The target is the YpeA protein of Candidatus Methanoplasma termitum.

Target sequence: MEIVRACEDDLPEILALQRLAFYDNSIRYGDPNMPPMPQTLDELRAESKGKVFLKAIENGKIVGTIRGHMDGEICRVSKVMVLPDHQNRGIAHKLLDAIEDEFRVRVFELKTGYLDDKNIHLYKKVGYVLTGEKFWETETLCFVRMRKEKNSPP

Starting binder: SEEELSWEEKEEMIEELLEEIREILKKKGFSDEEIEHAVKVAGHYLFIAAVFASSRTFREYVKDVKEIFEEEDDPKEILIKKFIALKRRLFN

The predicted pose of the binder on its target:
Amino acid sequence: MEIVRACEDDLPEILALQRLAFYDNSIRYGDPNMPPMPQTLDELRAESKGKVFLKAIENGKIVGTIRGHMDGEICRVSKVMVLPDHQNRGIAHKLLDAIEDEFRVRVFELKTGYLDDKNIHLYKKVGYVLTGEKFWETETLCFVRMRKEKNSPP
Amino acid sequence: SEEELSWEEKEEMIEELLEEIREILKKKGFSDEEIEHAVKVAGHYLFIAAVFASSRTFREYVKDVKEIFEEEDDPKEILIKKFIALKRRLFN
Repeated sequence: MEIVRACEDDLPEILALQRLAFYDNSIRYGDPNMPPMPQTLDELRAESKGKVFLKAIENGKIVGTIRGHMDGEICRVSKVMVLPDHQNRGIAHKLLDAIEDEFRVRVFELKTGYLDDKNIHLYKKVGYVLTGEKFWETETLCFVRMRKEKNSPP
Repeated sequence: SEEELSWEEKEEMIEELLEEIREILKKKGFSDEEIEHAVKVAGHYLFIAAVFASSRTFREYVKDVKEIFEEEDDPKEILIKKFIALKRRLFN
């Protein structure tokens, strides 16, 4: 398995993985416009110009992805996604390590569903801690922020 | 149904099917809002299939989706079940 930067030609496959990762929310809330489901390929291309996208490749296929971008002095990490049949194999952990190597900064932040115990446990294992912040998108959809601070020698 | 489909051919098949779905649901008396909801959901599942399935499996799925909208009075639940079955076939 190899983790490298994604290119524009990878974006249709990444969009399909994103839709596959989030379709359950669309079903649960009866709303095809639940983010990120409505994002178009053109919108994803626009997003990709301001962010680093990484792809995990096995046997010539994308099996996972992650994004990072700078927000001031903080790297925002998002959209850690792995194909259903490749989960629980340490791929998400490797993606998190790899995105940190793309950015020479001290602070990394992400948001995740507040009830997503599996992902929160994973993020804690790689050094993220809960900040205590909660963000209610709806009465039932809540995200928490997690932060990782790396030791700084530059 | 034996030939590989290009991405452009798959996109064309999706667009044509989504227009057919609109017509079917309009004739069945669904509201514009209900029609757009169904078309968006079907479009998302068709896009996933276009990317991850073989051309043979994609053709089968396109036919299955069309039959669901033609044959079912309330296709939403059957469409979801069919997509879950496709997901299991692709990633099992």

The structures and binding effects below may be plausible, but all are computed, not measured.

In the starting binder, the first parent, Phe47 packs against target Pro12, Leu15, Ala16 and Arg19. Binder Lys87 touches target Leu20 and Pro84 and hydrogen-bonds to Tyr23. What do F47S and K87R do together?

Prediction: Binding is much weaker. Ser47 hydrogen-bonds to target Arg19, and Arg87 forms a salt bridge with target Asp24. These polar contacts probably cannot repay the lost aromatic packing, though neither edit is tested alone.

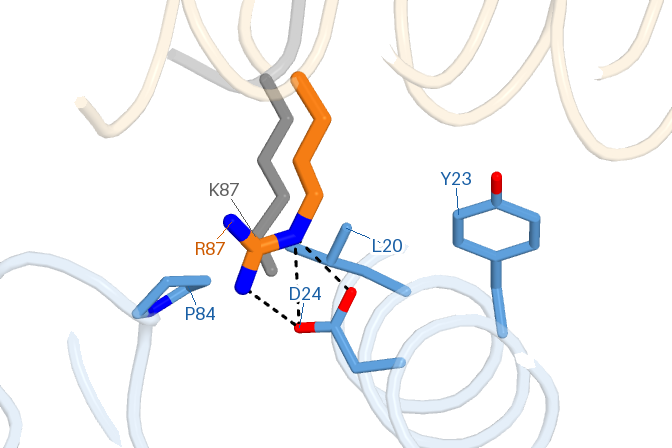
K87R beside target Leu20, Tyr23, Asp24 and Pro84, with the old side chain gray, the new one orange and target residues blue. In every panel, a dashed line is a polar contact in that particular model; the text counts only contacts that most of the models share.

Tyr45, in the binder's second helix, rests against target Tyr23. How does Y45M fare?

Prediction: The mutant is a poorer predicted binder. Met45 only grazes Tyr23, and binder Lys87 also stops packing on that ring, pairing with target Asp24. Leaving Tyr23 less covered is the likely cost.

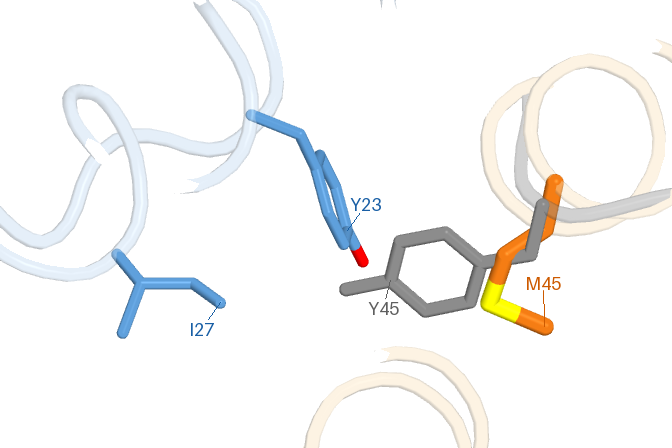
Y45M with target Tyr23 and Ile27.

Binder Phe47 and Ile48 cover the target helix spanning Pro12 to Leu20, while Lys87 and Phe91 both reach target Leu20 and Pro84. What follows from F47Q, I48Q, K87W and F91I?

Prediction: The predicted effect is strongly negative, and the binder has no reliable placement. Putting polar glutamines on a largely hydrophobic patch is a plausible cause, but the other edits may contribute.

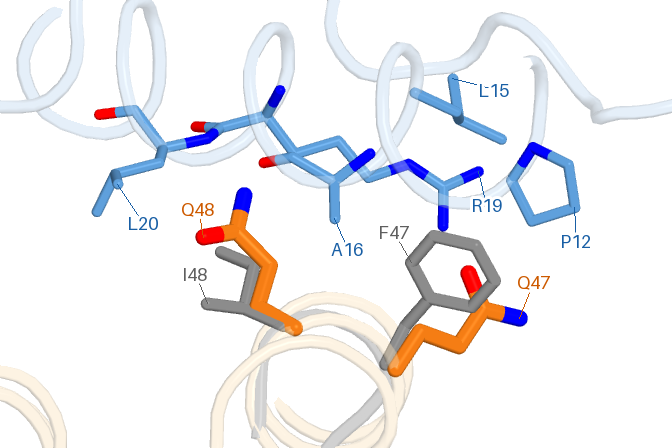
F47Q and I48Q, with the mutant laid onto the parent's pose, near target Pro12, Leu15, Ala16, Arg19 and Leu20.

In the binder's fourth helix, Ile80 packs against target Ile27 and Ile84 brushes target Tyr23. What happens with I80A and I84V?

Prediction: Predicted binding is far weaker. Both smaller residues just skim Tyr23, and position 80 loses Ile27. Trimming them may loosen the interface or the packing between binder helices.

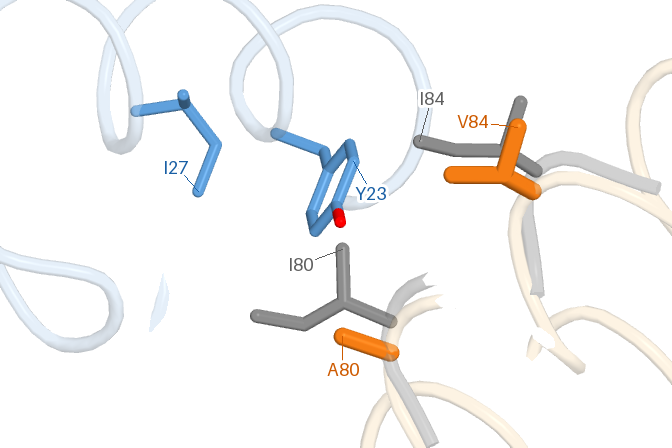
I80A and I84V with target Tyr23 and Ile27.

Glu33, in the binder's second helix, makes no lasting contact with the target. Does E33K matter?

Prediction: The edit is predicted to be helpful, and this mutant becomes the parent. Lys33 also stays clear of the target, so contacts do not explain the gain. A longer-range charge effect is possible.

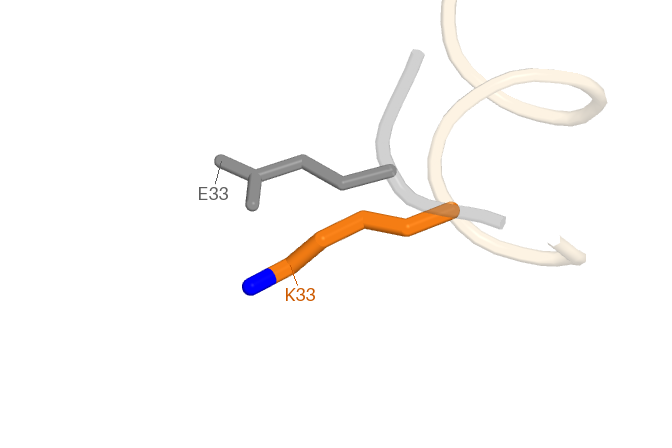
E33K, with no target residue close enough to be drawn.

Leu79, in the binder's fourth helix, has no consistent target contact either. What does L79F do?

Prediction: It is predicted to impair binding severely, leaving no dependable model of the complex. Contacts offer no explanation, though the larger ring might disturb the binder's own packing.

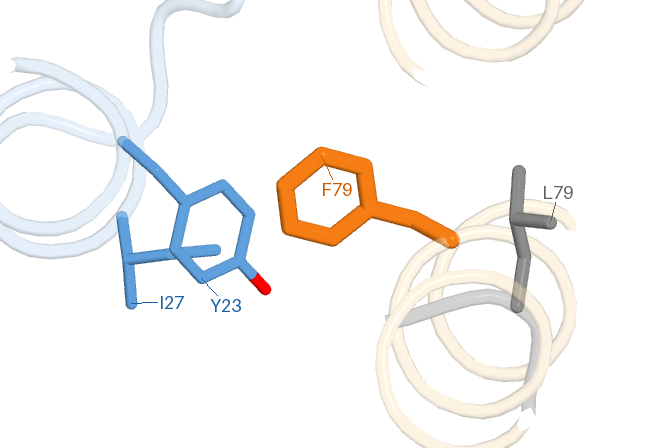
L79F with target Tyr23 and Ile27.

Binder Val41 touches target Pro32, Val51 meets Glu13 and Ala16, Ile80 meets Ile27, and Phe83 meets Tyr23. How do V41I, V51N, I80V and F83R fare together?

Prediction: This mutant is a far poorer predicted binder, with an uncertain pose. Asparagine and arginine replace nonpolar packing residues and may be costly to bury, but no single edit can be blamed.

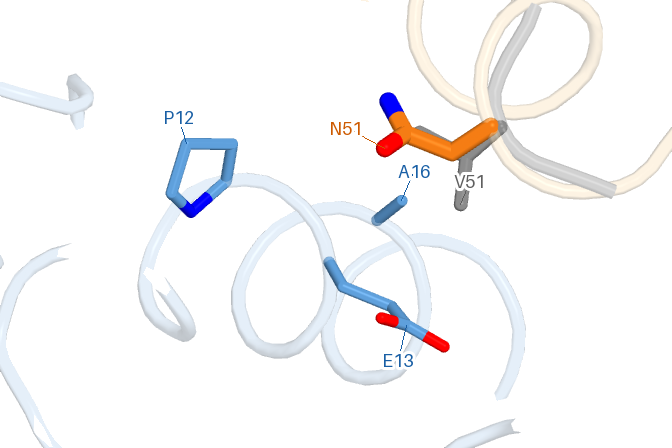
V51N with target Pro12, Glu13 and Ala16.

Trp7, in the binder's first helix, grazes target Pro12, and binder Phe83 lies against target Tyr23. What comes of W7R with F83R?

Prediction: The pair is predicted to be very harmful, and no trustworthy pose emerges. Both mutants carrying F83R behave this way, suggesting that charge suits position 83 poorly, although losing Trp7 could also matter.

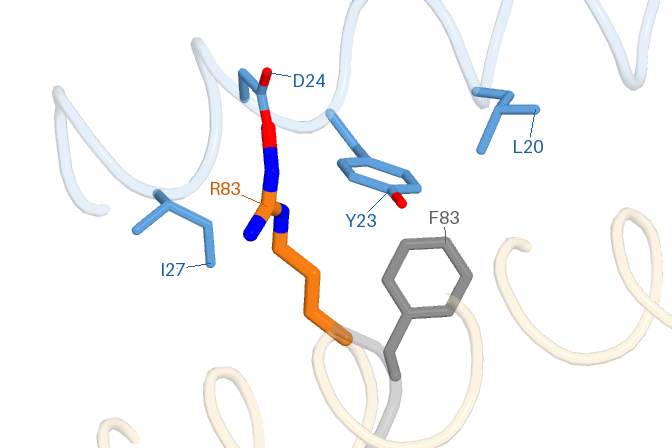
F83R with target Leu20, Tyr23, Asp24 and Ile27.

Binder His37 packs on target Pro32. Binder His44 contacts target Arg19 and Met37, hydrogen-bonding to the latter's backbone. What is the effect of H37K and H44D?

Prediction: Predicted binding is stronger, and both edits are carried forward. Asp44 forms a salt bridge with target Arg19 and a hydrogen bond with Tyr23, while Lys37 bonds to the backbone of target Met34 and packs on Pro36. A carboxylate suits the positive arginine and the tyrosine hydroxyl, which may explain the gain, although the edits are not separated. Binder Lys40 now sits close to Arg19, a like charge.

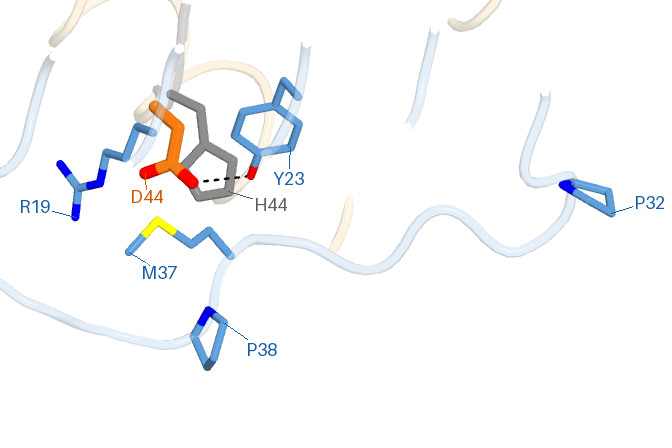
H44D with target Arg19, Tyr23, Pro32, Met37 and Pro38.

Besides neighboring target Arg19, binder Lys40 contacts Pro36 and the Met37 backbone. Binder Tyr45 packs on target Tyr23, Phe52 covers target Ala16, Leu17 and Leu83, and Arg89 has no regular contact. What do K40E, Y45M, F52L and R89K do?

Prediction: The predicted effect is positive, and the new parent keeps all four edits. Glu40 still packs on Pro36 and removes the like-charge pairing, a plausible benefit. Leu52 retains Ala16 and Leu17, while Met45 only brushes target Met34. Binder Asp44 gains a bond to the Met37 backbone, and Phe83 settles against target Leu20 and Tyr23. Y45M alone was predicted to be harmful, so it may be either outweighed or better tolerated here.

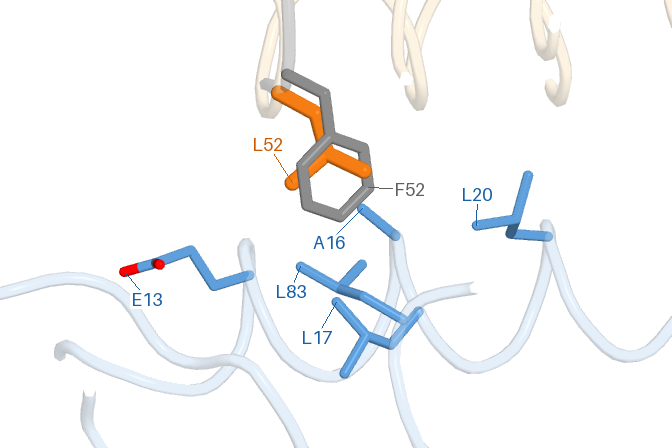
F52L with target Glu13, Ala16, Leu17, Leu20 and Leu83.

Binder Asp44 links target Arg19, Tyr23 and the Met37 backbone, and binder Ile80 now rests on target Met34. How do D44Q and I80E fare?

Prediction: They are predicted to impair binding greatly. Gln44 packs on Arg19 and Met37 without the salt bridge or hydrogen bonds, and Glu80 makes only glancing contact with target Tyr23 and Ile27. Either the lost polar network or the charge in a nonpolar spot could be responsible.

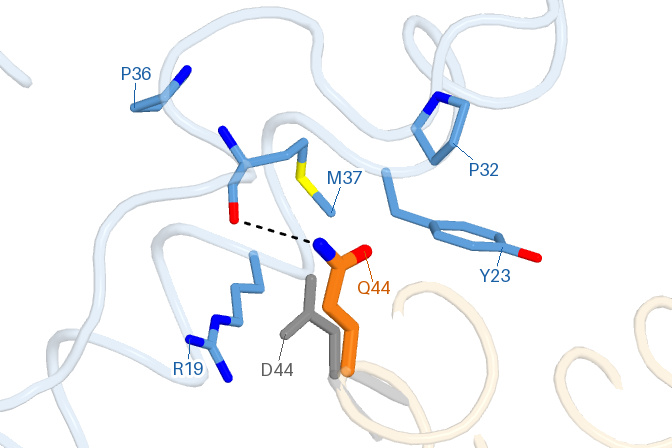
D44Q with target Arg19, Tyr23, Pro32, Pro36 and Met37.

Binder Phe47 still sits among target Pro12, Leu15, Ala16 and Arg19. What happens with F47M alone?

Prediction: The mutant is a much poorer predicted binder. Met47 merely grazes Arg19. Since methionine is also hydrophobic, the site probably needs the breadth and rigidity of a ring, consistent with the serine and glutamine mutants.

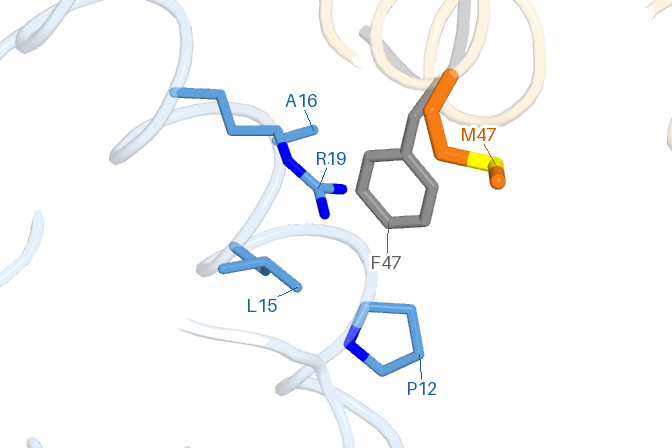
F47M with target Pro12, Leu15, Ala16 and Arg19.

Binder Glu40 touches target Pro36, and Asp44 pairs with target Arg19. What follows when E40K and D44H restore the starting residues?

Prediction: Predicted binding is much weaker, and the pose shifts. Lys40 returns to target Pro32 and Asn33, while His44 packs on Arg19 and Met37 without Asp44's polar bonds. This supports a preference for negative charge near Arg19.

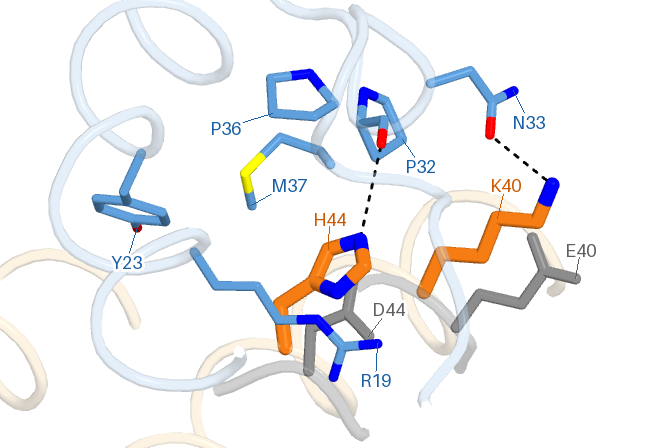
D44H and E40K with target Arg19, Tyr23, Pro32, Asn33, Pro36 and Met37.

Binder Lys87 forms a salt bridge with target Asp24. What does reversing its charge with K87E do?

Prediction: The edit is predicted to be harmless, with binding about the same, and the parent is kept. Glu87 lies near the similarly charged Asp24, and binder Leu52 loses target Leu17. The bridge apparently adds little, perhaps because water screens these charges.

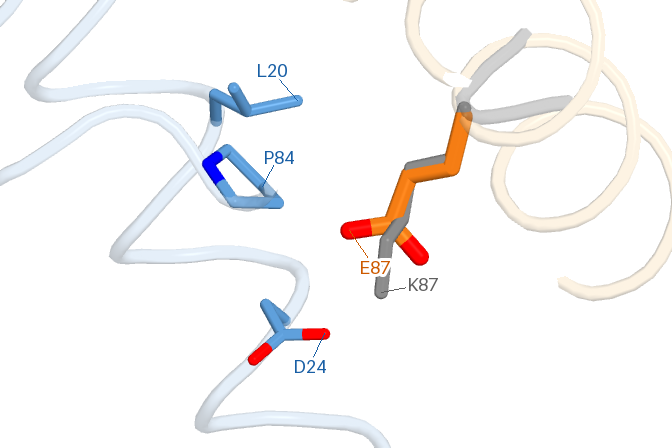
K87E with target Leu20, Asp24 and Pro84.

With binder Glu40 on target Pro36 and Asp44 bonded to target Arg19, Tyr23 and Met37, what is the effect of E40I and D44K?

Prediction: The predicted effect is sharply negative, with no convincing placement of the binder. The edits remove both acids and put a positive charge where Arg19 would likely repel it.

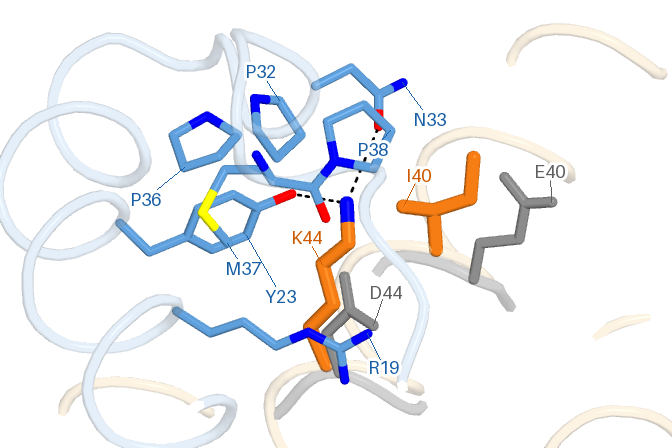
D44K and E40I with target Arg19, Tyr23, Pro32, Asn33, Pro36, Met37 and Pro38.

Binder Ile48 packs against target Arg19 and Leu20. How does its isomer fare in I48L?

Prediction: It is predicted to be highly harmful, and the pose cannot be assigned with confidence. Size and hydrophobicity hardly change, so isoleucine's branching next to the backbone probably matters for the fit.

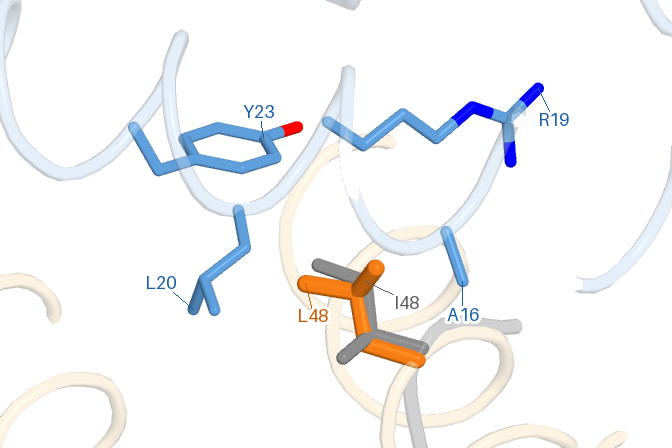
I48L with target Ala16, Arg19, Leu20 and Tyr23.

The best design carries E33K, H37K, K40E, H44D, Y45M, F52L and R89K. It is a far better predicted binder than the start, with a confidently modelled interface.

Final binder: SEEELSWEEKEEMIEELLEEIREILKKKGFSDKEIEKAVEVAGDMLFIAAVLASSRTFREYVKDVKEIFEEEDDPKEILIKKFIALKRKLFN

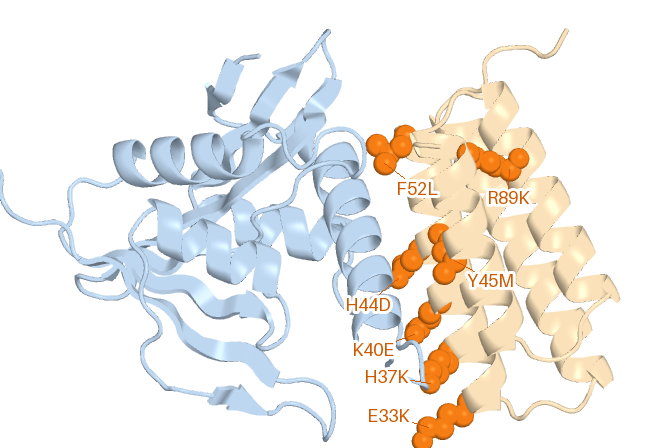
The final complex, with the target pale blue, the binder pale orange and side chains that differ from the start as orange spheres.

The predictions favor a closely fitted hydrophobic surface against the target helix from Pro12 to Leu20. Binder Phe47 and Ile48 have the clearest support, since even conservative replacements are costly. Val51 and Leu52 extend that surface, while binder Phe83 covers target Leu20, Tyr23 and Ile27, and Phe91 reaches target Leu83 and Pro84.

Beside this patch, they favor aspartate at binder position 44, bonded to target Arg19, Tyr23 and the Met37 backbone, with glutamate at 40. Those preferences rest on combined edits, as do those for Lys37 and Ile80 along the target loop around Met34. Lysine is preferred to glutamate at binder position 33 without any direct contact, while 87 accepts either charge.

The predictions argue against positive charge facing target Arg19, polar replacements in the hydrophobic patch, shrinking binder Ile80 and Ile84 together, and phenylalanine at binder position 79.